The target is an actinomycete protein of the AbiEii/AbiGii nucleotidyl transferase toxin family, or possibly one domain of it. Its binding site is mostly helical, with adjoining loops.

Target sequence: MCWSTSRSTRRPTGHQTASVAGPTFGLEEHAGRKVIALFDRGEARDFADVYVLAQRYDKDRLLAWAAEVDAGFSLAVFADMTGAVSRFGDDELPVNAEETAALRKFFTAWAAELRTPES

The starting design is a 69-residue minibinder with two helices: SEEEEREERRAALERQIDKLKPEVAKVESARQAAEAAGGDPEVVKMLRDAEKPIWDAIFKLHREVQRLQ

The predicted pose of the binder on its target:
């Protein structure tokens, strides 16, 4: 009971037996960790990295992988993080000028979807 | 107790987030409408500059809530 820090706290996982050294298809874990970086850190690079991944993977897959990587992942929080892309000016986002507009549009649309999961 | 204090602090942070979200949504909507209408880039920038500190606050509050979970 106490801090709700029993076996299922925010950060701890049951993954003490790491097969980290050998995940043959760590692309999913890598993609999930990039989404978690946006979720946790929200820096300009994190937006750019997730934007690039979203060109290759469906948004729903990216979110599912993030949830597998971090039990504390929350779609409501993530939706707010995607809106926070507005924190950065065009020169702060590590993409070309044409990609900057597309990146902002992408995250704006994604945030709207997350607030209303079915359009 | 420490548990009660942590829960009270988390609830307070969540209330702050709930106050800020409608405010940023108003500015975001105005900026998005201006962008869709091909609005003045100076107006769009002014609206984005107004959004930024609100988003920064929301982001920081979310991170603090996550640490208390």
């Amino acid at each position: 009971m106490c801090w709700s820090t029993s076996r299922s706290t925010r950060r701890p996982t049951g993954h003490q037996t790491a097969s980290v050294a050998g995940p043959t298809f760590g692309l999913e874990e890598h993609a999930g960790r990039k989404v978690i970086a946006l979720f946790d850190r929200g820096e300009a690079r994190d937006f750019a990295d997730v934007y690039v991944l979203a060109q290759r993977y469906d948004k729903d897959r990216l979110l599912a992988w993030a949830a597998e990587v971090d039990a504390g992942f929350s779609l409501a929080v993530f939706a707010d993080m995607t809106g926070a892309v507005s924190r950065f000016g065009d020169d702060e986002l590590p993409v070309n000028a044409e990609e900057t507009a597309a990146l902002r549009k992408f995250f704006t649309a994604w945030a709207a979807e997350l607030r209303t999961p079915e359009s | 107790s420490e548990e009660e204090e942590r829960e009270e602090r988390r609830a307070a942070l969540e209330r702050q987030i709930d106050k800020l979200k409608p405010e940023v949504a108003k500015v975001e909507s105005a900026r998005q409408a201006a962008e869709a209408a091909g609005g003045d880039p100076e107006v769009v920038k002014m609206l984005r500059d107004a959004e930024k500190p609100i988003w920064d606050a929301i982001f920081k509050l979310h991170r603090e809530v996550q640490r208390l979970q």

On the target, the site takes in the stretch from Ile36 to Gly42, a loop bearing Asp70 and Gly72, the segment from Val77 to Glu92, and Arg104.

All structures and binding verdicts here come from computation, not experiment. Each candidate carries substitutions in the binder and is compared with the incumbent, the best design so far.

## Candidate 1

What does Arg48Pro/Arg67Gly, both in helix 2, do to the starting design?

Prediction: Binding weakens. Arg48 originally lies against the target's like-charged Arg104, while Arg67 has no steady partner. The variant cannot be placed reliably, but proline and glycine both tend to destabilize helices, which may explain the loss.

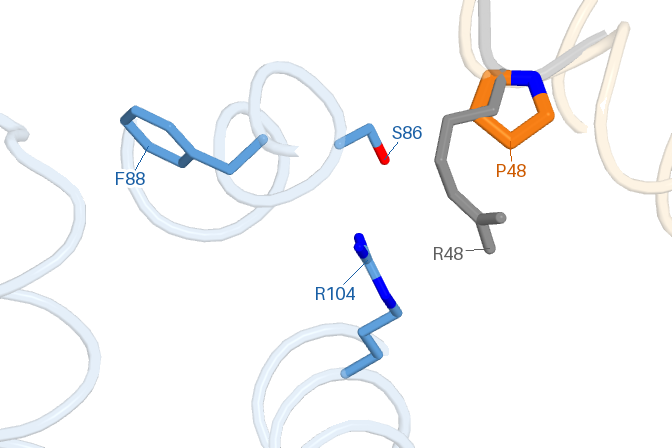
Arg48Pro is overlaid on the incumbent's pose near target Ser86, Phe88 and Arg104, with the old side chain gray, the new one orange and target residues blue. Throughout, dashed lines are the polar contacts of just the one model drawn; the text counts only contacts that most of the models share.

## Candidate 2

How does Glu2Lys/Lys52Leu, one in each helix, fare?

Prediction: It underperforms in silico. Glu2 makes no steady contact, but Lys52 packs on target Arg87, hydrogen-bonds to its backbone and forms a salt bridge with Glu92. Leucine can make neither polar interaction, a likely cost, although the new pose is uncertain.

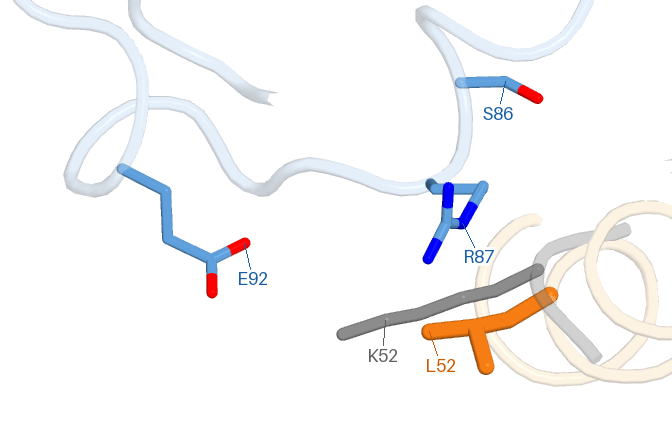
Lys52Leu is shown with target Ser86, Arg87 and Glu92.

## Candidate 3

What follows from Glu3Gln/Ile58Met, in helices 1 and 2 respectively?

Prediction: The modelled affinity is about the same. Glu3 has no regular partner and Ile58 only grazes target Asp80, so there may be little to lose. No dependable pose shows what their replacements do.

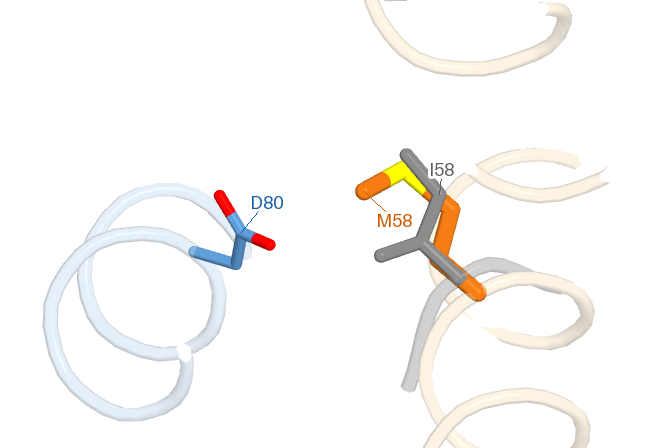
Ile58Met appears beside target Asp80.

## Candidate 4

What happens with Phe59Tyr/Gln69Ala, in helix 2 and at the chain's end?

Prediction: The modelled interface holds level. Phe59 packs on target Asp40, Arg41, Gly42, Met81 and Arg87. Tyrosine gives up Asp40 and Arg87, adds Ala84 and hydrogen-bonds to the Met81 backbone. The pose shifts, bringing binder Arg48 against target Arg87, Phe88 and Gly89 but breaking binder Glu28's salt bridge with Arg115. Gains and losses may cancel. Position 69 stays free of steady contacts.

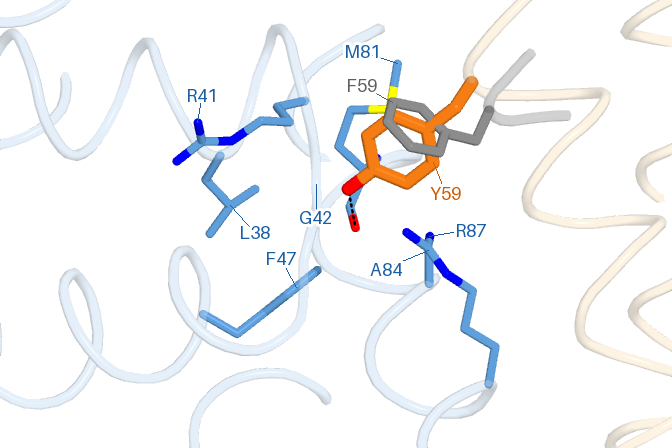
Phe59Tyr is drawn among target residues including Arg41, Gly42, Met81 and Ala84.

## Candidate 5

Does Glu2Asp/Arg6Met, early in helix 1, alter binding?

Prediction: Computed affinity hardly moves. Neither original residue steadily touches the target, which fits the result, though the variant's placement is unresolved.

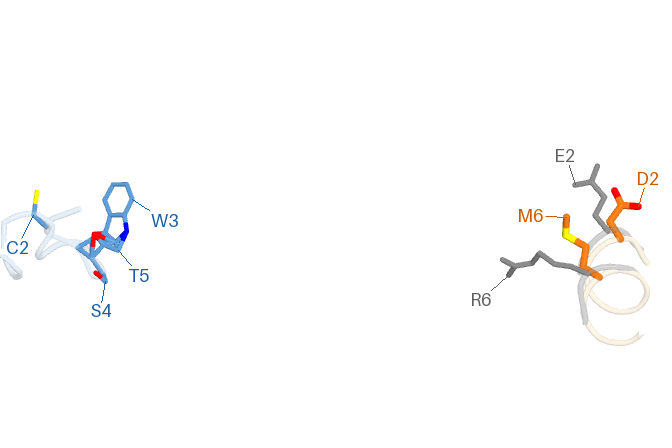
Glu2Asp/Arg6Met is shown with target Cys2, Trp3, Ser4 and Thr5.

## Candidate 6

How does Glu3Asn/Lys52Tyr compare?

Prediction: Predicted affinity is lower. Glu3 lies outside the interface, whereas tyrosine removes the charge that pairs Lys52 with target Glu92. The pose is unreliable, but the echo of Lys52Leu suggests that the charge matters.

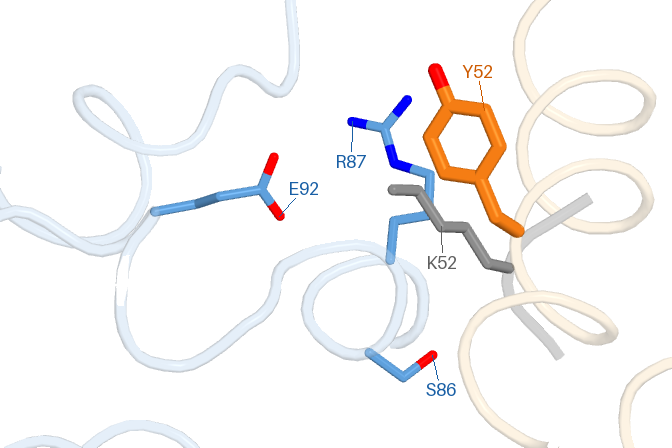
Lys52Tyr appears with target Ser86, Arg87 and Glu92.

## Candidate 7

What is the effect of Arg48Ser/Gln66Tyr, toward opposite ends of helix 2?

Prediction: The pair performs about as well as the incumbent in silico. Serine loses contact with target Arg104, shedding both packing and a possible repulsion. Tyr66 keeps glutamine's packing on target Phe39, extends to Asp70 and Gly72, and hydrogen-bonds to Asp70. These added contacts bring no net benefit in this pairing.

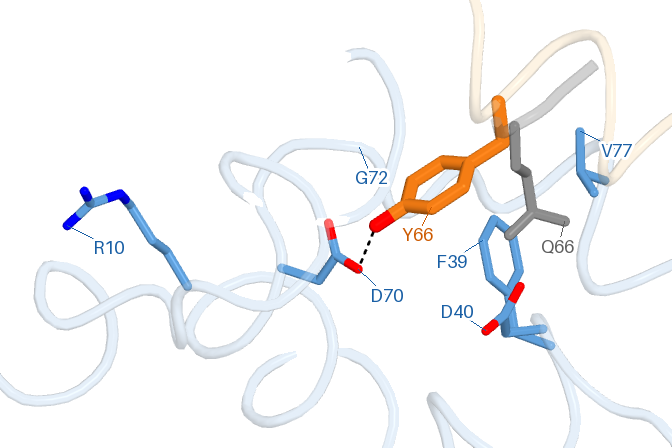
Gln66Tyr is drawn with target residues including Phe39, Asp70 and Gly72.

## Candidate 8

Where does Phe59Arg/His62Val, on one face of helix 2, lead?

Prediction: The modelled interface deteriorates. Phe59 sits between the target's Arg41 and Met81 regions, while His62 packs on Val77, Asp80 and Met81 and hydrogen-bonds to Asp80. Arginine would bring positive charge near target arginines, and valine is shorter and nonpolar. Either could hurt, and no trustworthy pose settles it.

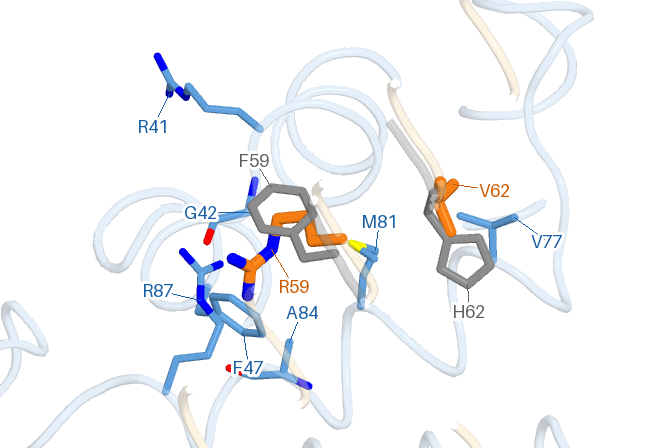
Phe59Arg/His62Val is superimposed on the incumbent's pose near target Arg41, Val77, Met81 and Arg87.

## Candidate 9

What does Glu28Asn/Gln66Lys, one in each helix, change?

Prediction: It is predicted to strengthen binding greatly and becomes the incumbent. Where Gln66 packed on target Phe39, lysine forms salt bridges with Asp40 and Asp70 and packs on Asp70 and Gly72. Asn28 gives up glutamate's salt bridge with target Arg115 and only brushes Ser86.

The pose shifts, and binder Arg48 settles against target Arg87, Phe88 and Gly89. Binder Lys21 loses its packing on Asp80, His62 its hydrogen bond to Asp80, and Asp56 its salt bridge with Arg87. Placing a positive charge between acidic residues plausibly drives the gain, but neither substitution is tested alone.

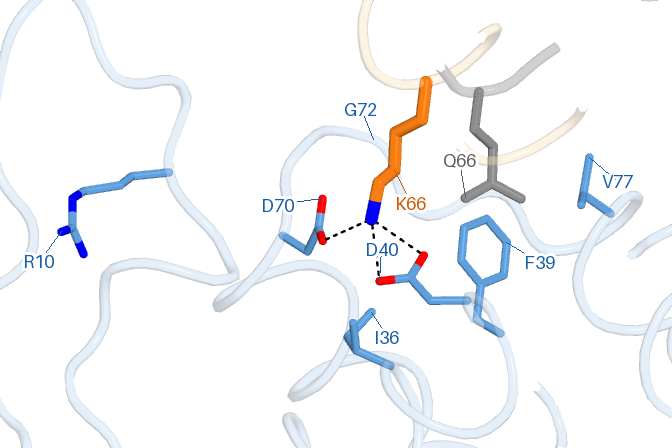
Gln66Lys is shown with target residues including Phe39, Asp40, Asp70 and Gly72.

## Candidate 10

How does the new incumbent respond to Glu51Pro/Lys52Met, adjacent in helix 2?

Prediction: Modelled affinity falls sharply. In the incumbent, Glu51 packs on target Ser86 and Arg87 and hydrogen-bonds to Ser86 and the Arg87 backbone, while Lys52 pairs with Glu92. Proline may distort the helix, and methionine cannot keep the salt bridge. The variant has no well-defined pose.

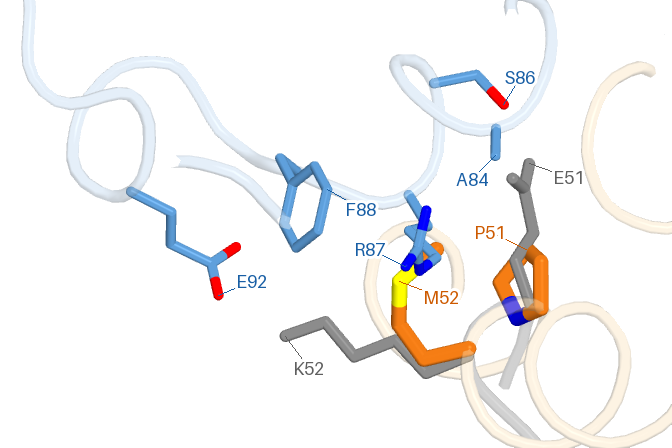
Glu51Pro/Lys52Met is overlaid on the incumbent's pose beside target Ser86, Arg87 and Glu92.

## Candidate 11

What comes of Lys21Leu/Glu51Met, in helices 1 and 2?

Prediction: It outperforms the incumbent in silico and replaces it. Leu21 packs on target Asp80 in place of a salt bridge. Met51 keeps the packing on target Ser86 and Arg87 without glutamate's hydrogen bonds. Binder His62 gains a hydrogen bond to the target's Phe39 backbone, while some packing by Phe59, His62 and Lys66 is lost. Nonpolar side chains may help because they cost less to remove from water, though the credit cannot be divided.

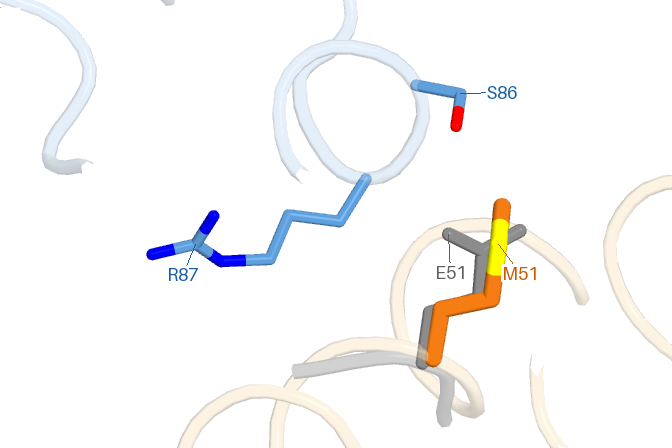
Glu51Met appears with target Ser86 and Arg87.

## Candidate 12

What does Asn28Glu/His62Asn, which restores the starting residue at position 28, do?

Prediction: The modelled interface deteriorates markedly, and the pose shifts. Glu28 packs on target Ser86, which asparagine merely skimmed. Asn62 keeps the hydrogen bond to the target's Phe39 backbone but loses histidine's packing on Phe39 and Met81. The missing ring is a plausible cause, although Glu28 may contribute.

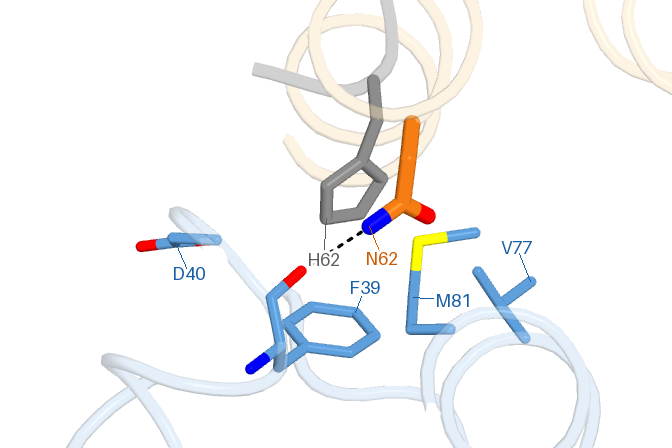
His62Asn is drawn with target Phe39, Asp40, Val77 and Met81.

## Candidate 13

How does Asn28Tyr/Arg48Ala, one in each helix, perform?

Prediction: Binding is expected to be much weaker. Asn28 has only a glancing contact, but Arg48 now hydrogen-bonds to the backbone of target Ser86 and Phe88 and packs on Arg87, Phe88 and Gly89. Alanine is too short to replace these interactions. With the pose in doubt, bulky Tyr28 also remains a suspect.

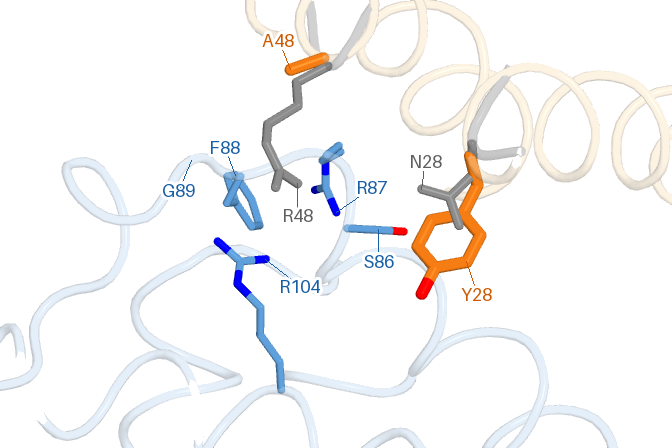
Asn28Tyr/Arg48Ala is superimposed on the incumbent's pose near target Ser86, Arg87, Phe88 and Gly89.

## Candidate 14

Does Arg31Val/Leu61Lys, in helices 1 and 2, make a difference?

Prediction: Computed affinity is essentially unchanged. Valine drops Arg31's faint contact with target Ser86, which binder Asn28 now packs on, and position 61 has no steady partner either way. Binder Arg48 loses its contacts with target Phe88 and Gly89, so these may be dispensable.

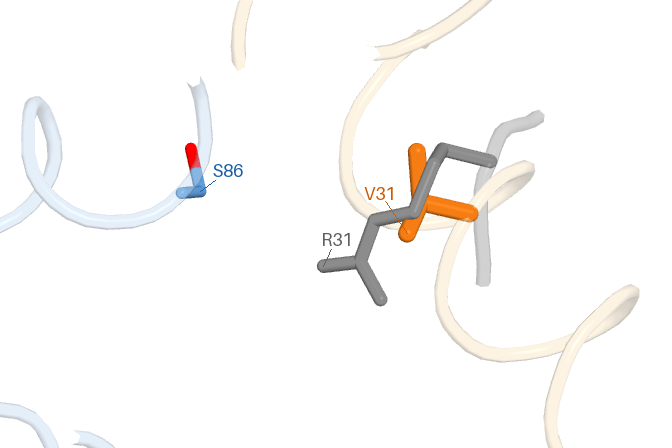
Arg31Val is shown beside target Ser86.

## Candidate 15

What results from Arg48Ala/Lys66Phe, both in helix 2?

Prediction: The pair underperforms by a wide margin in silico. Ala48 retains only a slight touch on target Arg87. Phe66 packs on target Asp70 and Gly72, but lysine's salt bridges with Asp40 and Asp70 and its packing on Phe39 and Asp40 disappear. Binder Arg63 also stops packing on Asp40. Both ends of the interface lose contacts, so either may be responsible.

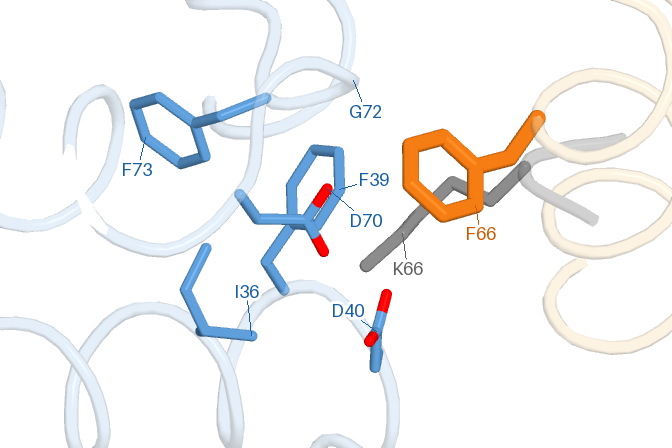
Lys66Phe appears with target residues including Phe39, Asp40, Asp70 and Gly72.

## Candidate 16

How does Met51Asp/Phe59Tyr, in the middle of helix 2, fare?

Prediction: Predicted affinity is far lower, and the pose is uncertain. Short, charged aspartate is unlikely to reproduce Met51's packing on target Ser86 and Arg87. Tyrosine adds a hydroxyl where Phe59 nestles against target Gly42, Met81 and Ala84. Its tolerance in Candidate 4 points toward Asp51 as the cause, but that was a different background.

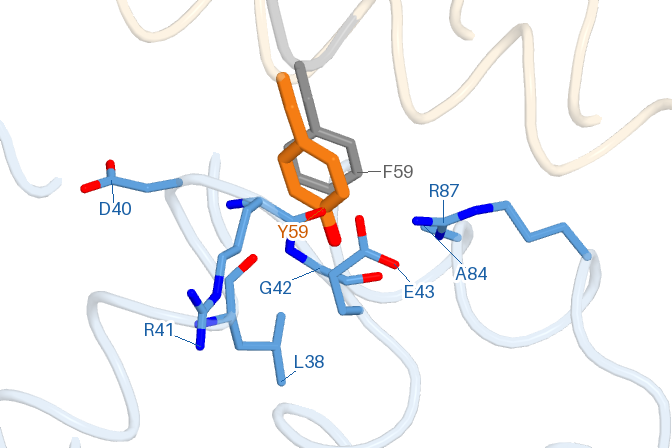
Phe59Tyr is overlaid on the incumbent's pose near target Asp40, Arg41, Gly42 and Ala84.

## The resulting design

Candidate 11 is the best overall, carrying Lys21Leu/Glu28Asn/Glu51Met/Gln66Lys. Its interface is modelled with confidence, and its predicted binding is far stronger than the starting design's.

Final sequence: SEEEEREERRAALERQIDKLLPEVAKVNSARQAAEAAGGDPEVVKMLRDAMKPIWDAIFKLHREVKRLQ

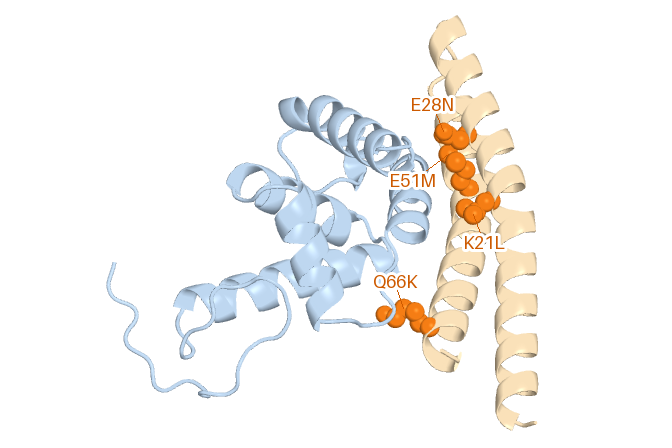
The final complex shows the target in pale blue and the binder in pale orange, with side chains that differ from the start as orange spheres.

## What this target wants

The predictions favor a binder whose second helix carries the interface, with positive charge toward each end. Lys66 pairs with target Asp40 and Asp70, while neighboring Arg63 hydrogen-bonds to the Asp40 backbone. At the other end, Lys52 pairs with target Glu92, and Arg48 reaches the backbone around Ser86. Arginine appears useful there in the final pose, although serine is tolerated in the starting background alongside Tyr66.

Between these charges, the models favor rings and nonpolar packing: Trp55 against target Met81, Gly83, Ala84 and Arg87, Phe59 between Gly42 and Met81, and His62 against Phe39 and Met81. Met51 on target Ser86 and Arg87 and Leu21 on Asp80 are favored as a pair. Trp55 is never varied, so its importance rests on contacts alone.

The predictions argue against helix prolines, uncharged residues at 52, smaller residues at 62, aspartate at 51 and arginine at 59. In the final background, they also disfavor alanine at 48 and phenylalanine at 66. Because every candidate pairs its substitutions, these preferences for individual positions remain inferences.